# Nanobody variants against the C.SnaBI control protein

A tyrosine on a helix of the bacterial C.SnaBI control protein marked the target site, with a lysine beside it and a leucine one turn away. The binder was a 126-residue nanobody. Nothing here was measured; every structure and outcome was computed.

Target sequence: MNSLSTAIAQALVKYRHLSHLSQEELADAAGIHRTYVSQIERGLKMPTVAILFKISKALNIRASDLIGEIEGQYAELQD

Starting binder: EVQLVESGGGLVQPGGSLRLSCAASGFTFSNKMMYWVRQAPGKGLEWVATITNSGRLKYYVDSVKGRFTISRDNAKKSLYLQMNSLRAEDTAVYYCAREVLIPLGDDDHIIEFPYRGQGTLVTVSS

Co-folded model of the target and the binder:
Amino acid sequence: MNSLSTAIAQALVKYRHLSHLSQEELADAAGIHRTYVSQIERGLKMPTVAILFKISKALNIRASDLIGEIEGQYAELQD
Amino acid sequence: EVQLVESGGGLVQPGGSLRLSCAASGFTFSNKMMYWVRQAPGKGLEWVATITNSGRLKYYVDSVKGRFTISRDNAKKSLYLQMNSLRAEDTAVYYCAREVLIPLGDDDHIIEFPYRGQGTLVTVSS
């Protein structure tokens, strides 16, 4: 698990909790498999940009909001 | 050395207003979601509000929606909570906080707030 996959995982967990969604609920809303959500949140998979857009829509946020959180987490992990 | 210093608490009558401030240092403030949490006498910590690193998105516990407004000024490394229409149940020590995600094995995570300041007391009383 590298720094970027960790940053993506942390950002997704935070926004999912703020949206009051389970992993299964997020997966259903985003049209992806629950296992894939779990793998992303465990830092085991890096989603494509297309998947980030689906996830952001399911979270009712902009893709730029999610990427912004990822970027902030990534910057902190590099320090 | 993460430091968070809250201020602006006080004694206020029901229906009144207060503005809390938090000065942050020791980390890149503009990179972090920031939180207000509170602890009423004899109770545990309760999440109150969250603001994203850019300030674009704001989230509130239901009991304060429409009455409290979280905001931030990244240039001044400051977090704010405007509290209007205060009620007795809002009496608590208020903390400016950063989260930590705690894994639950291979399952989900818990959010905790180990990074917080000394707090500022808000007392809402006749």

Numbering runs sequentially along each chain, without an antibody scheme. All mutations were in the binder, and the starting design was the first lead.

## Round 1: M33K and L57R

Against the current lead, the M33K/L57R variant lost heavily on predicted affinity. M33 in CDR1 had rested on target Y15, L18 and E69, and L57 in CDR2 on target Y15, I61 and D65. No reliable pose emerged. Two charges probably suited this largely hydrophobic patch poorly, despite the nearby acids.

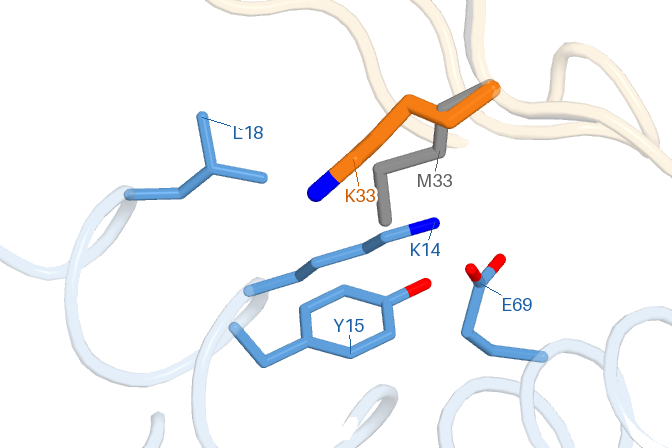
M33K laid onto the earlier pose near target K14, Y15, L18 and E69, with the old side chain gray, the new orange and target residues blue. Dashes in these pictures mark polar contacts in a single prediction; a bond that most other predictions lack is treated as absent in the text.

## Round 2: R56Y and E99R

Swapped into the current lead, R56Y and E99R severely impaired modelled binding. R56 in CDR2 had formed a salt bridge with target D65, and E99 in CDR3 another with target K14. The variant could not be placed reliably, plausibly because both charge pairs were removed.

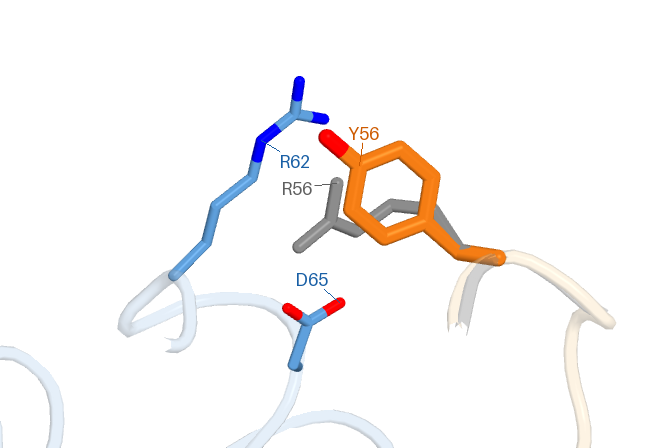
R56Y laid onto the earlier pose, beside target R62 and D65.

## Round 3: L101V and D108I

Two CDR3 mutations were made, L101V and D108I, and predicted binding was about unchanged. V101 kept target V13 and K14 but lost Q10. I108 gave up a salt bridge to target R16 and a hydrogen bond to H17. New links from binder D106 to target R42 and binder D107 to target Q23 may have compensated. Neither mutation was kept.

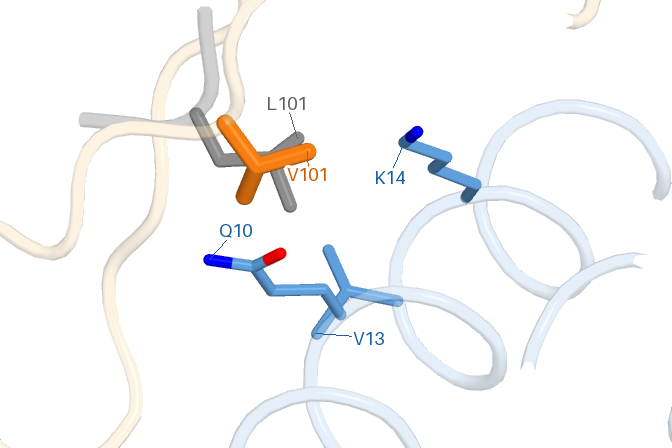
L101V with target Q10, V13 and K14.

## Round 4: N31R and R56Y

With N31R and R56Y, computed binding deteriorated sharply relative to the current lead. In CDR1, N31 had lain against target G72, whereas R31 only grazed G72 and A75. Y56 still touched target R62 but lost the D65 salt bridge, a likely cost that this pair did not isolate.

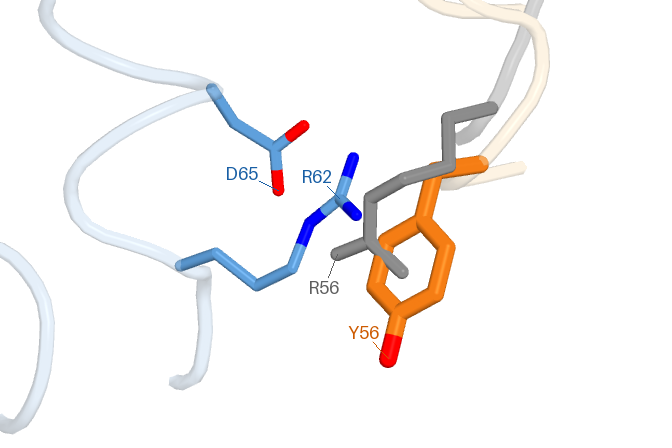
R56Y with target R62 and D65.

## Round 5: N31E and D108N

N31E and D108N left the binder's predicted hold looser than the current lead's. E31 merely brushed target G72 and A75, and N108 let go of target R16 and H17. New contacts from binder D107 to target Q23 and S38 apparently did not make up the difference.

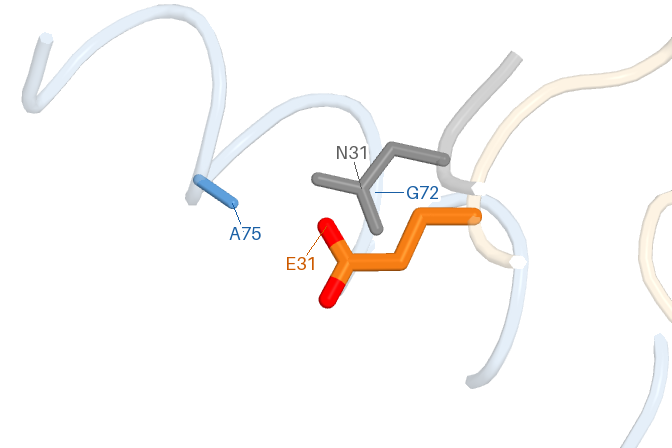
N31E near target G72 and A75.

## Round 6: T50M and L101H

Relative to the current lead, T50M with L101H was expected to bind far worse. T50 in CDR2 had touched target L18, while L101 had covered target Q10, V13 and K14. With no dependable pose, crowding by methionine and a poor fit for polar histidine remained guesses.

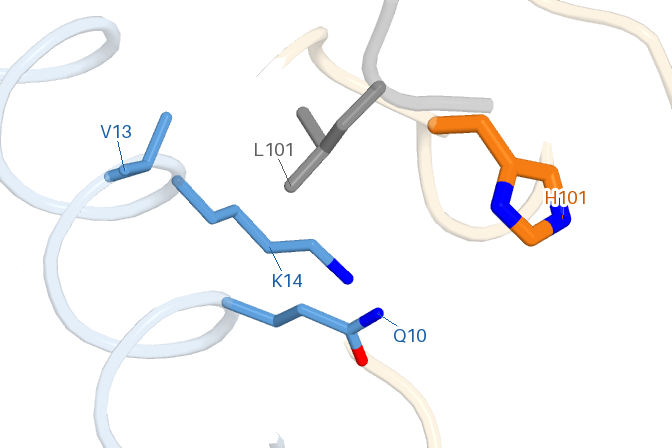
L101H with target Q10, V13 and K14.

## Round 7: D107G

The D107G variant won on predicted affinity and became the current lead. D107 in CDR3 had made no lasting contact, but the G107 backbone hydrogen-bonded to target Q23. Target H17 switched its hydrogen bond from binder D108 to the backbone of binder H109. Glycine's flexibility may have let the loop settle more comfortably.

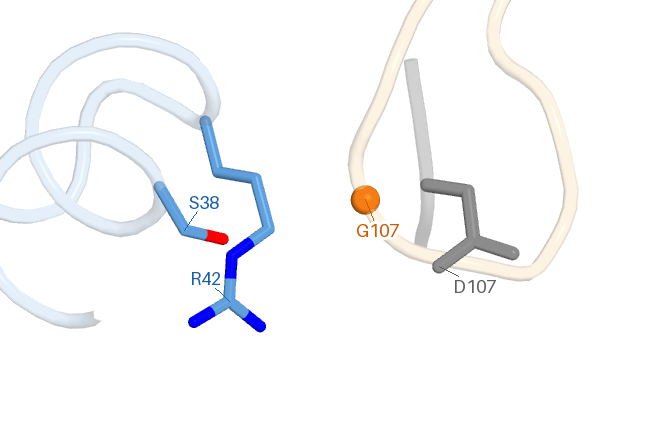
D107G near target S38 and R42.

## Round 8: T50A and R56Y

Introduced into the current lead, T50A and R56Y greatly weakened predicted binding. Alanine shortened the side chain that had met target L18, and tyrosine removed the charge paired with target D65. No trustworthy pose resulted. R56Y had now accompanied three large declines, though never on its own.

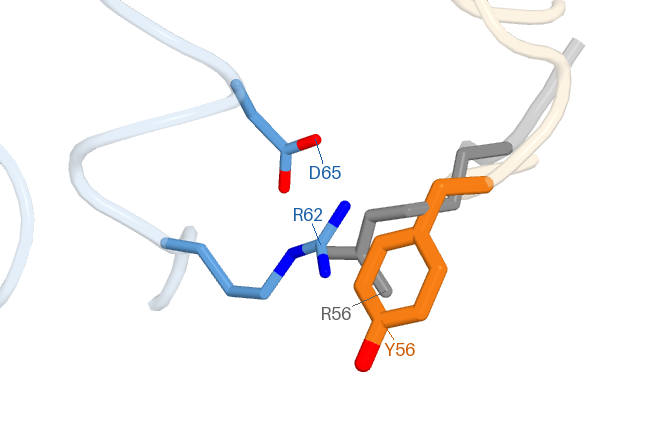
R56Y beside target R62 and D65.

## Round 9: N31E and D108R

The binder received N31E and D108R, and the outcome was a steep decline in computed binding. E31 again only skimmed target G72 and A75. R108 found no stable partner in place of target R16, which may have repelled it. The backbone bond from binder H109 to target H17 also disappeared.

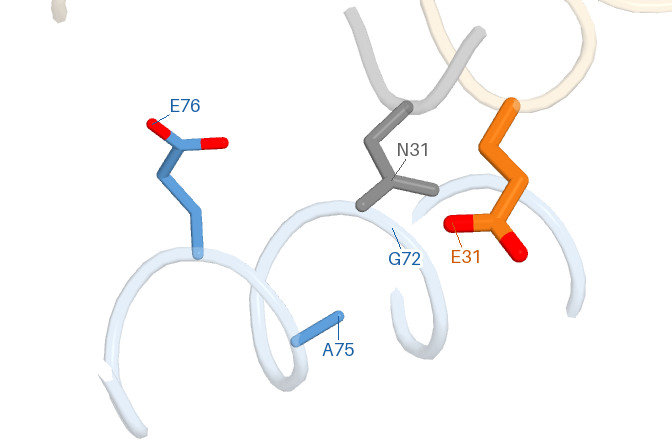
N31E near target G72, A75 and E76.

## Round 10: K32N and H109L

For K32N with H109L, modelled binding fell far below the current lead's. N32 in CDR1 removed a positive charge near target K14 but scarcely reached E76. L109 in CDR3 kept target V13 while losing E41 and the backbone bond to H17. Binder T50 also left target L18, suggesting a wider shift.

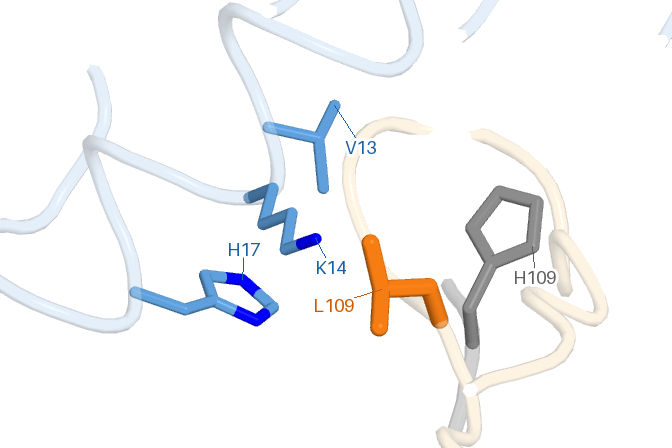
H109L with target V13, K14 and H17, the old binder laid onto the new pose.

## Round 11: N31R and K32L

N31R and K32L tightened the predicted hold, and both joined the current lead. Where N31 had touched only target G72, R31 lay along G72, A75 and E76 and formed salt bridges with E76 and D79. L32 rested on target E76 and removed the like charge near K14. Arginine had made no such bridges in round 4, so its value probably depended on the rest of the binder.

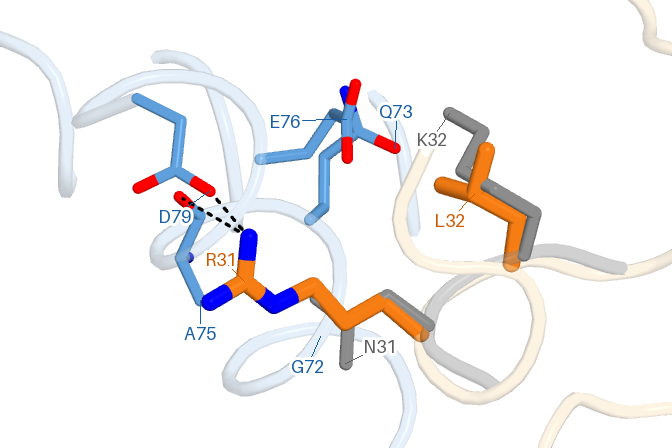
N31R and K32L with target G72, Q73, A75, E76 and D79.

## Round 12: L57W

Compared with the current lead, L57W was predicted to bind far worse. Tryptophan kept target I61 and D65 and added a hydrogen bond to D65, but lost Y15. The bulky ring apparently could not reproduce leucine's fit against that tyrosine.

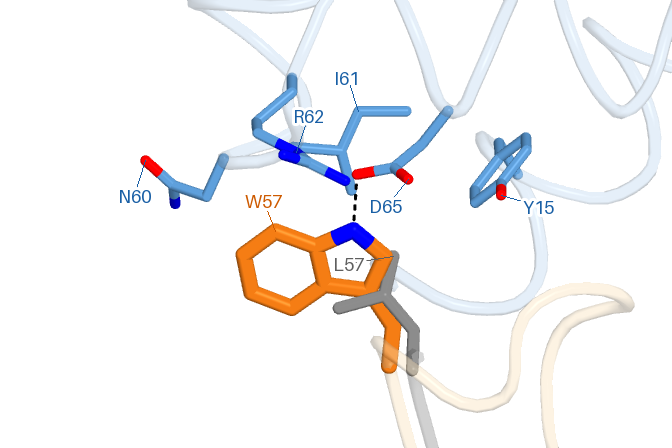
L57W among target Y15, I61, R62 and D65.

## Round 13: R31N and G107D

Against the current lead, the R31N/G107D variant lost on computed affinity. N31 replaced the salt bridges to target E76 and D79 with a hydrogen bond to E76. D107 retained the backbone bond to target Q23, so that bond did not require glycine, but binder H109 lost its links to target H17 and E41. Either reversion could have contributed.

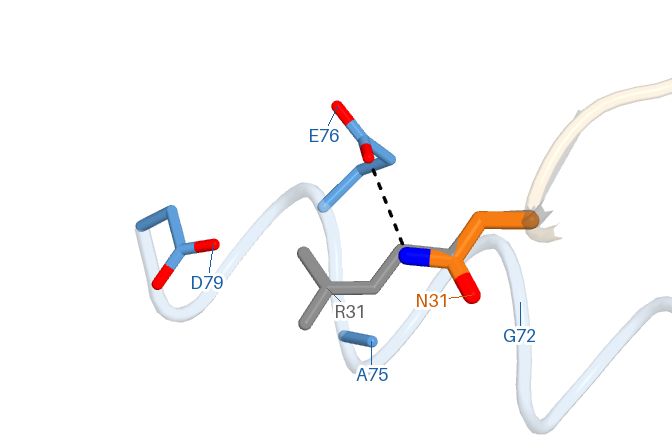
R31N with target G72, A75, E76 and D79.

## Round 14: T52N and L101I

Swapped into the current lead, T52N and L101I boosted predicted binding and were carried forward. In CDR2, T52 had leaned on target Y15, whereas N52 hydrogen-bonded to it. I101 kept leucine's target partners, Q10, V13 and K14. Binder I111 gained contact with target K14, and binder H109 bonded to the target E41 backbone. The gain could have come from the amide, from isoleucine's branching, or from both.

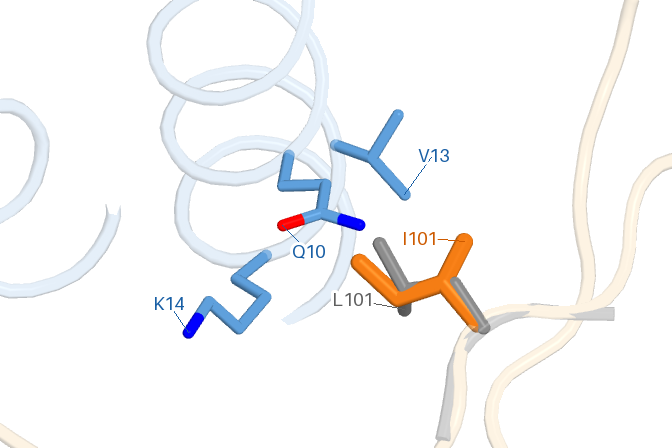
L101I with target Q10, V13 and K14.

## Round 15: L57Y

One mutation was made, L57Y, and modelled binding declined. Like tryptophan, tyrosine kept target I61 and D65 but lost Y15. It hydrogen-bonded to the target R62 backbone, and binder N52 and S54 bonded to target D65. Those polar gains seemed worth less than leucine's packing.

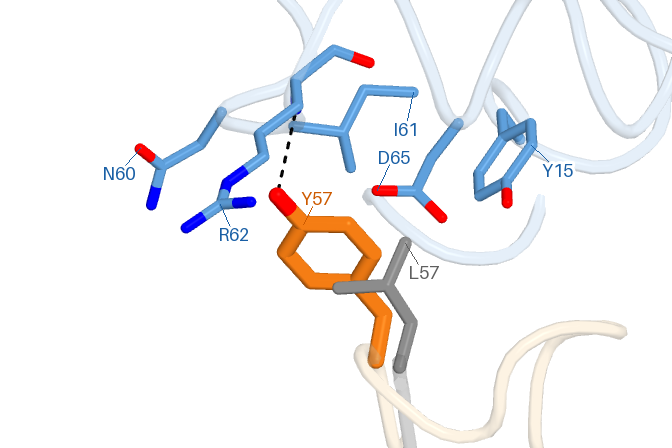
L57Y among target Y15, I61, R62 and D65.

## Round 16: R31Y and Y35R

With R31Y and Y35R in CDR1, predicted binding deteriorated relative to the current lead. Y31 still covered target G72, A75 and E76 but could not form salt bridges. Position 35 stayed marginal, grazing target K14 before and L18 afterwards. The lost bridges were a plausible cause, although binder I111 also left target K14.

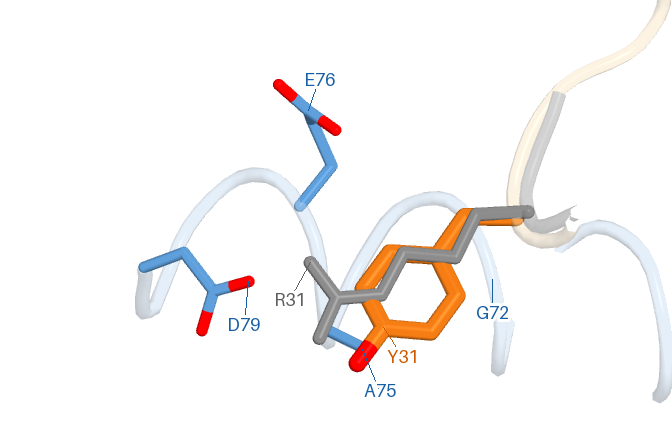
R31Y with target G72, A75, E76 and D79.

## Round 17: H109S and I110L

H109S and I110L left the predicted hold about as it was, and the current lead stayed. S109 lost target E41 but preserved V13 contact and the backbone bond to H17, suggesting that the histidine ring was dispensable. I110 had only brushed target H17, and L110 made no consistent contact.

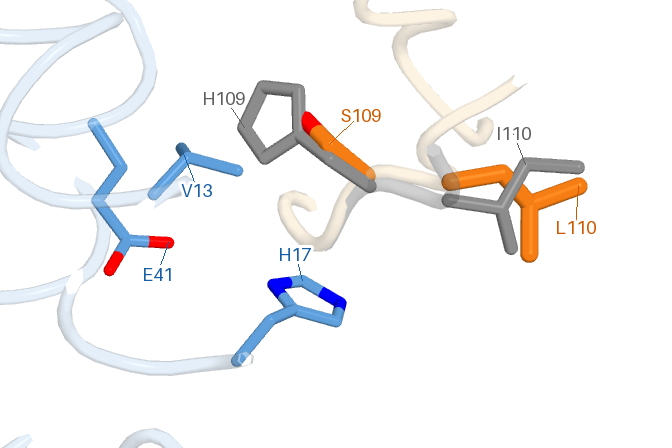
H109S and I110L with target V13, H17 and E41.

## Round 18: I111V

Relative to the current lead, I111V was expected to bind far worse. I111 in CDR3 had pressed against target K14 and H17, while valine, one carbon smaller, hardly reached H17. The salt bridge from binder E99 to target K14 also vanished, suggesting that isoleucine had helped position the lysine.

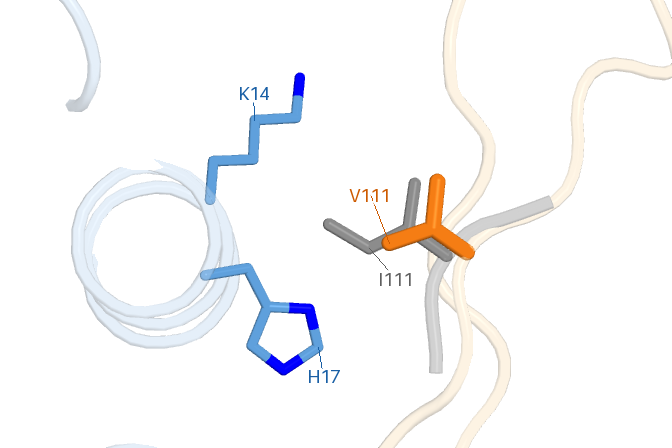
I111V with target K14 and H17.

## The final design

The round 14 design was best overall, carrying N31R, K32L, T52N, L101I and D107G. It was predicted to bind far better than the start, with a confidently modelled interface.

Final binder: EVQLVESGGGLVQPGGSLRLSCAASGFTFSRLMMYWVRQAPGKGLEWVATINNSGRLKYYVDSVKGRFTISRDNAKKSLYLQMNSLRAEDTAVYYCAREVIIPLGDGDHIIEFPYRGQGTLVTVSS

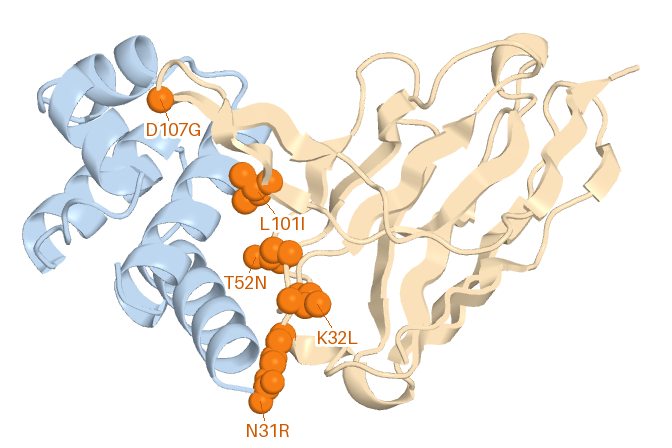
The whole final complex, with the target pale blue, the binder pale orange and side chains that differ from the start as orange spheres.

## What this target wants from a binder

The predictions favored hydrophobic cover over target Y15 and L18, supplied by binder M33, L57 and Y59, with small T50 beside L18 and N52 hydrogen-bonding to Y15. Along target Q10, V13, K14 and H17, they favored aliphatic side chains at binder 101 and 111, particularly isoleucine at 111.

Around that core, they favored complementary charges: binder R31, alongside L32, for target E76 and D79, binder R56 for target D65, and binder E99 for target K14. In CDR3, they preferred glycine at 107 and a backbone bond from 109 to target H17. The D108 salt bridge and the H109 ring could each be lost in one paired variant without a clear cost.

The clearest things to avoid were large aromatics at binder 57 and a shorter side chain at 111, each tested alone. Paired mutations argued less directly against charges at 33 and 57, glutamate at 31, tyrosine at 56 and arginine at 99.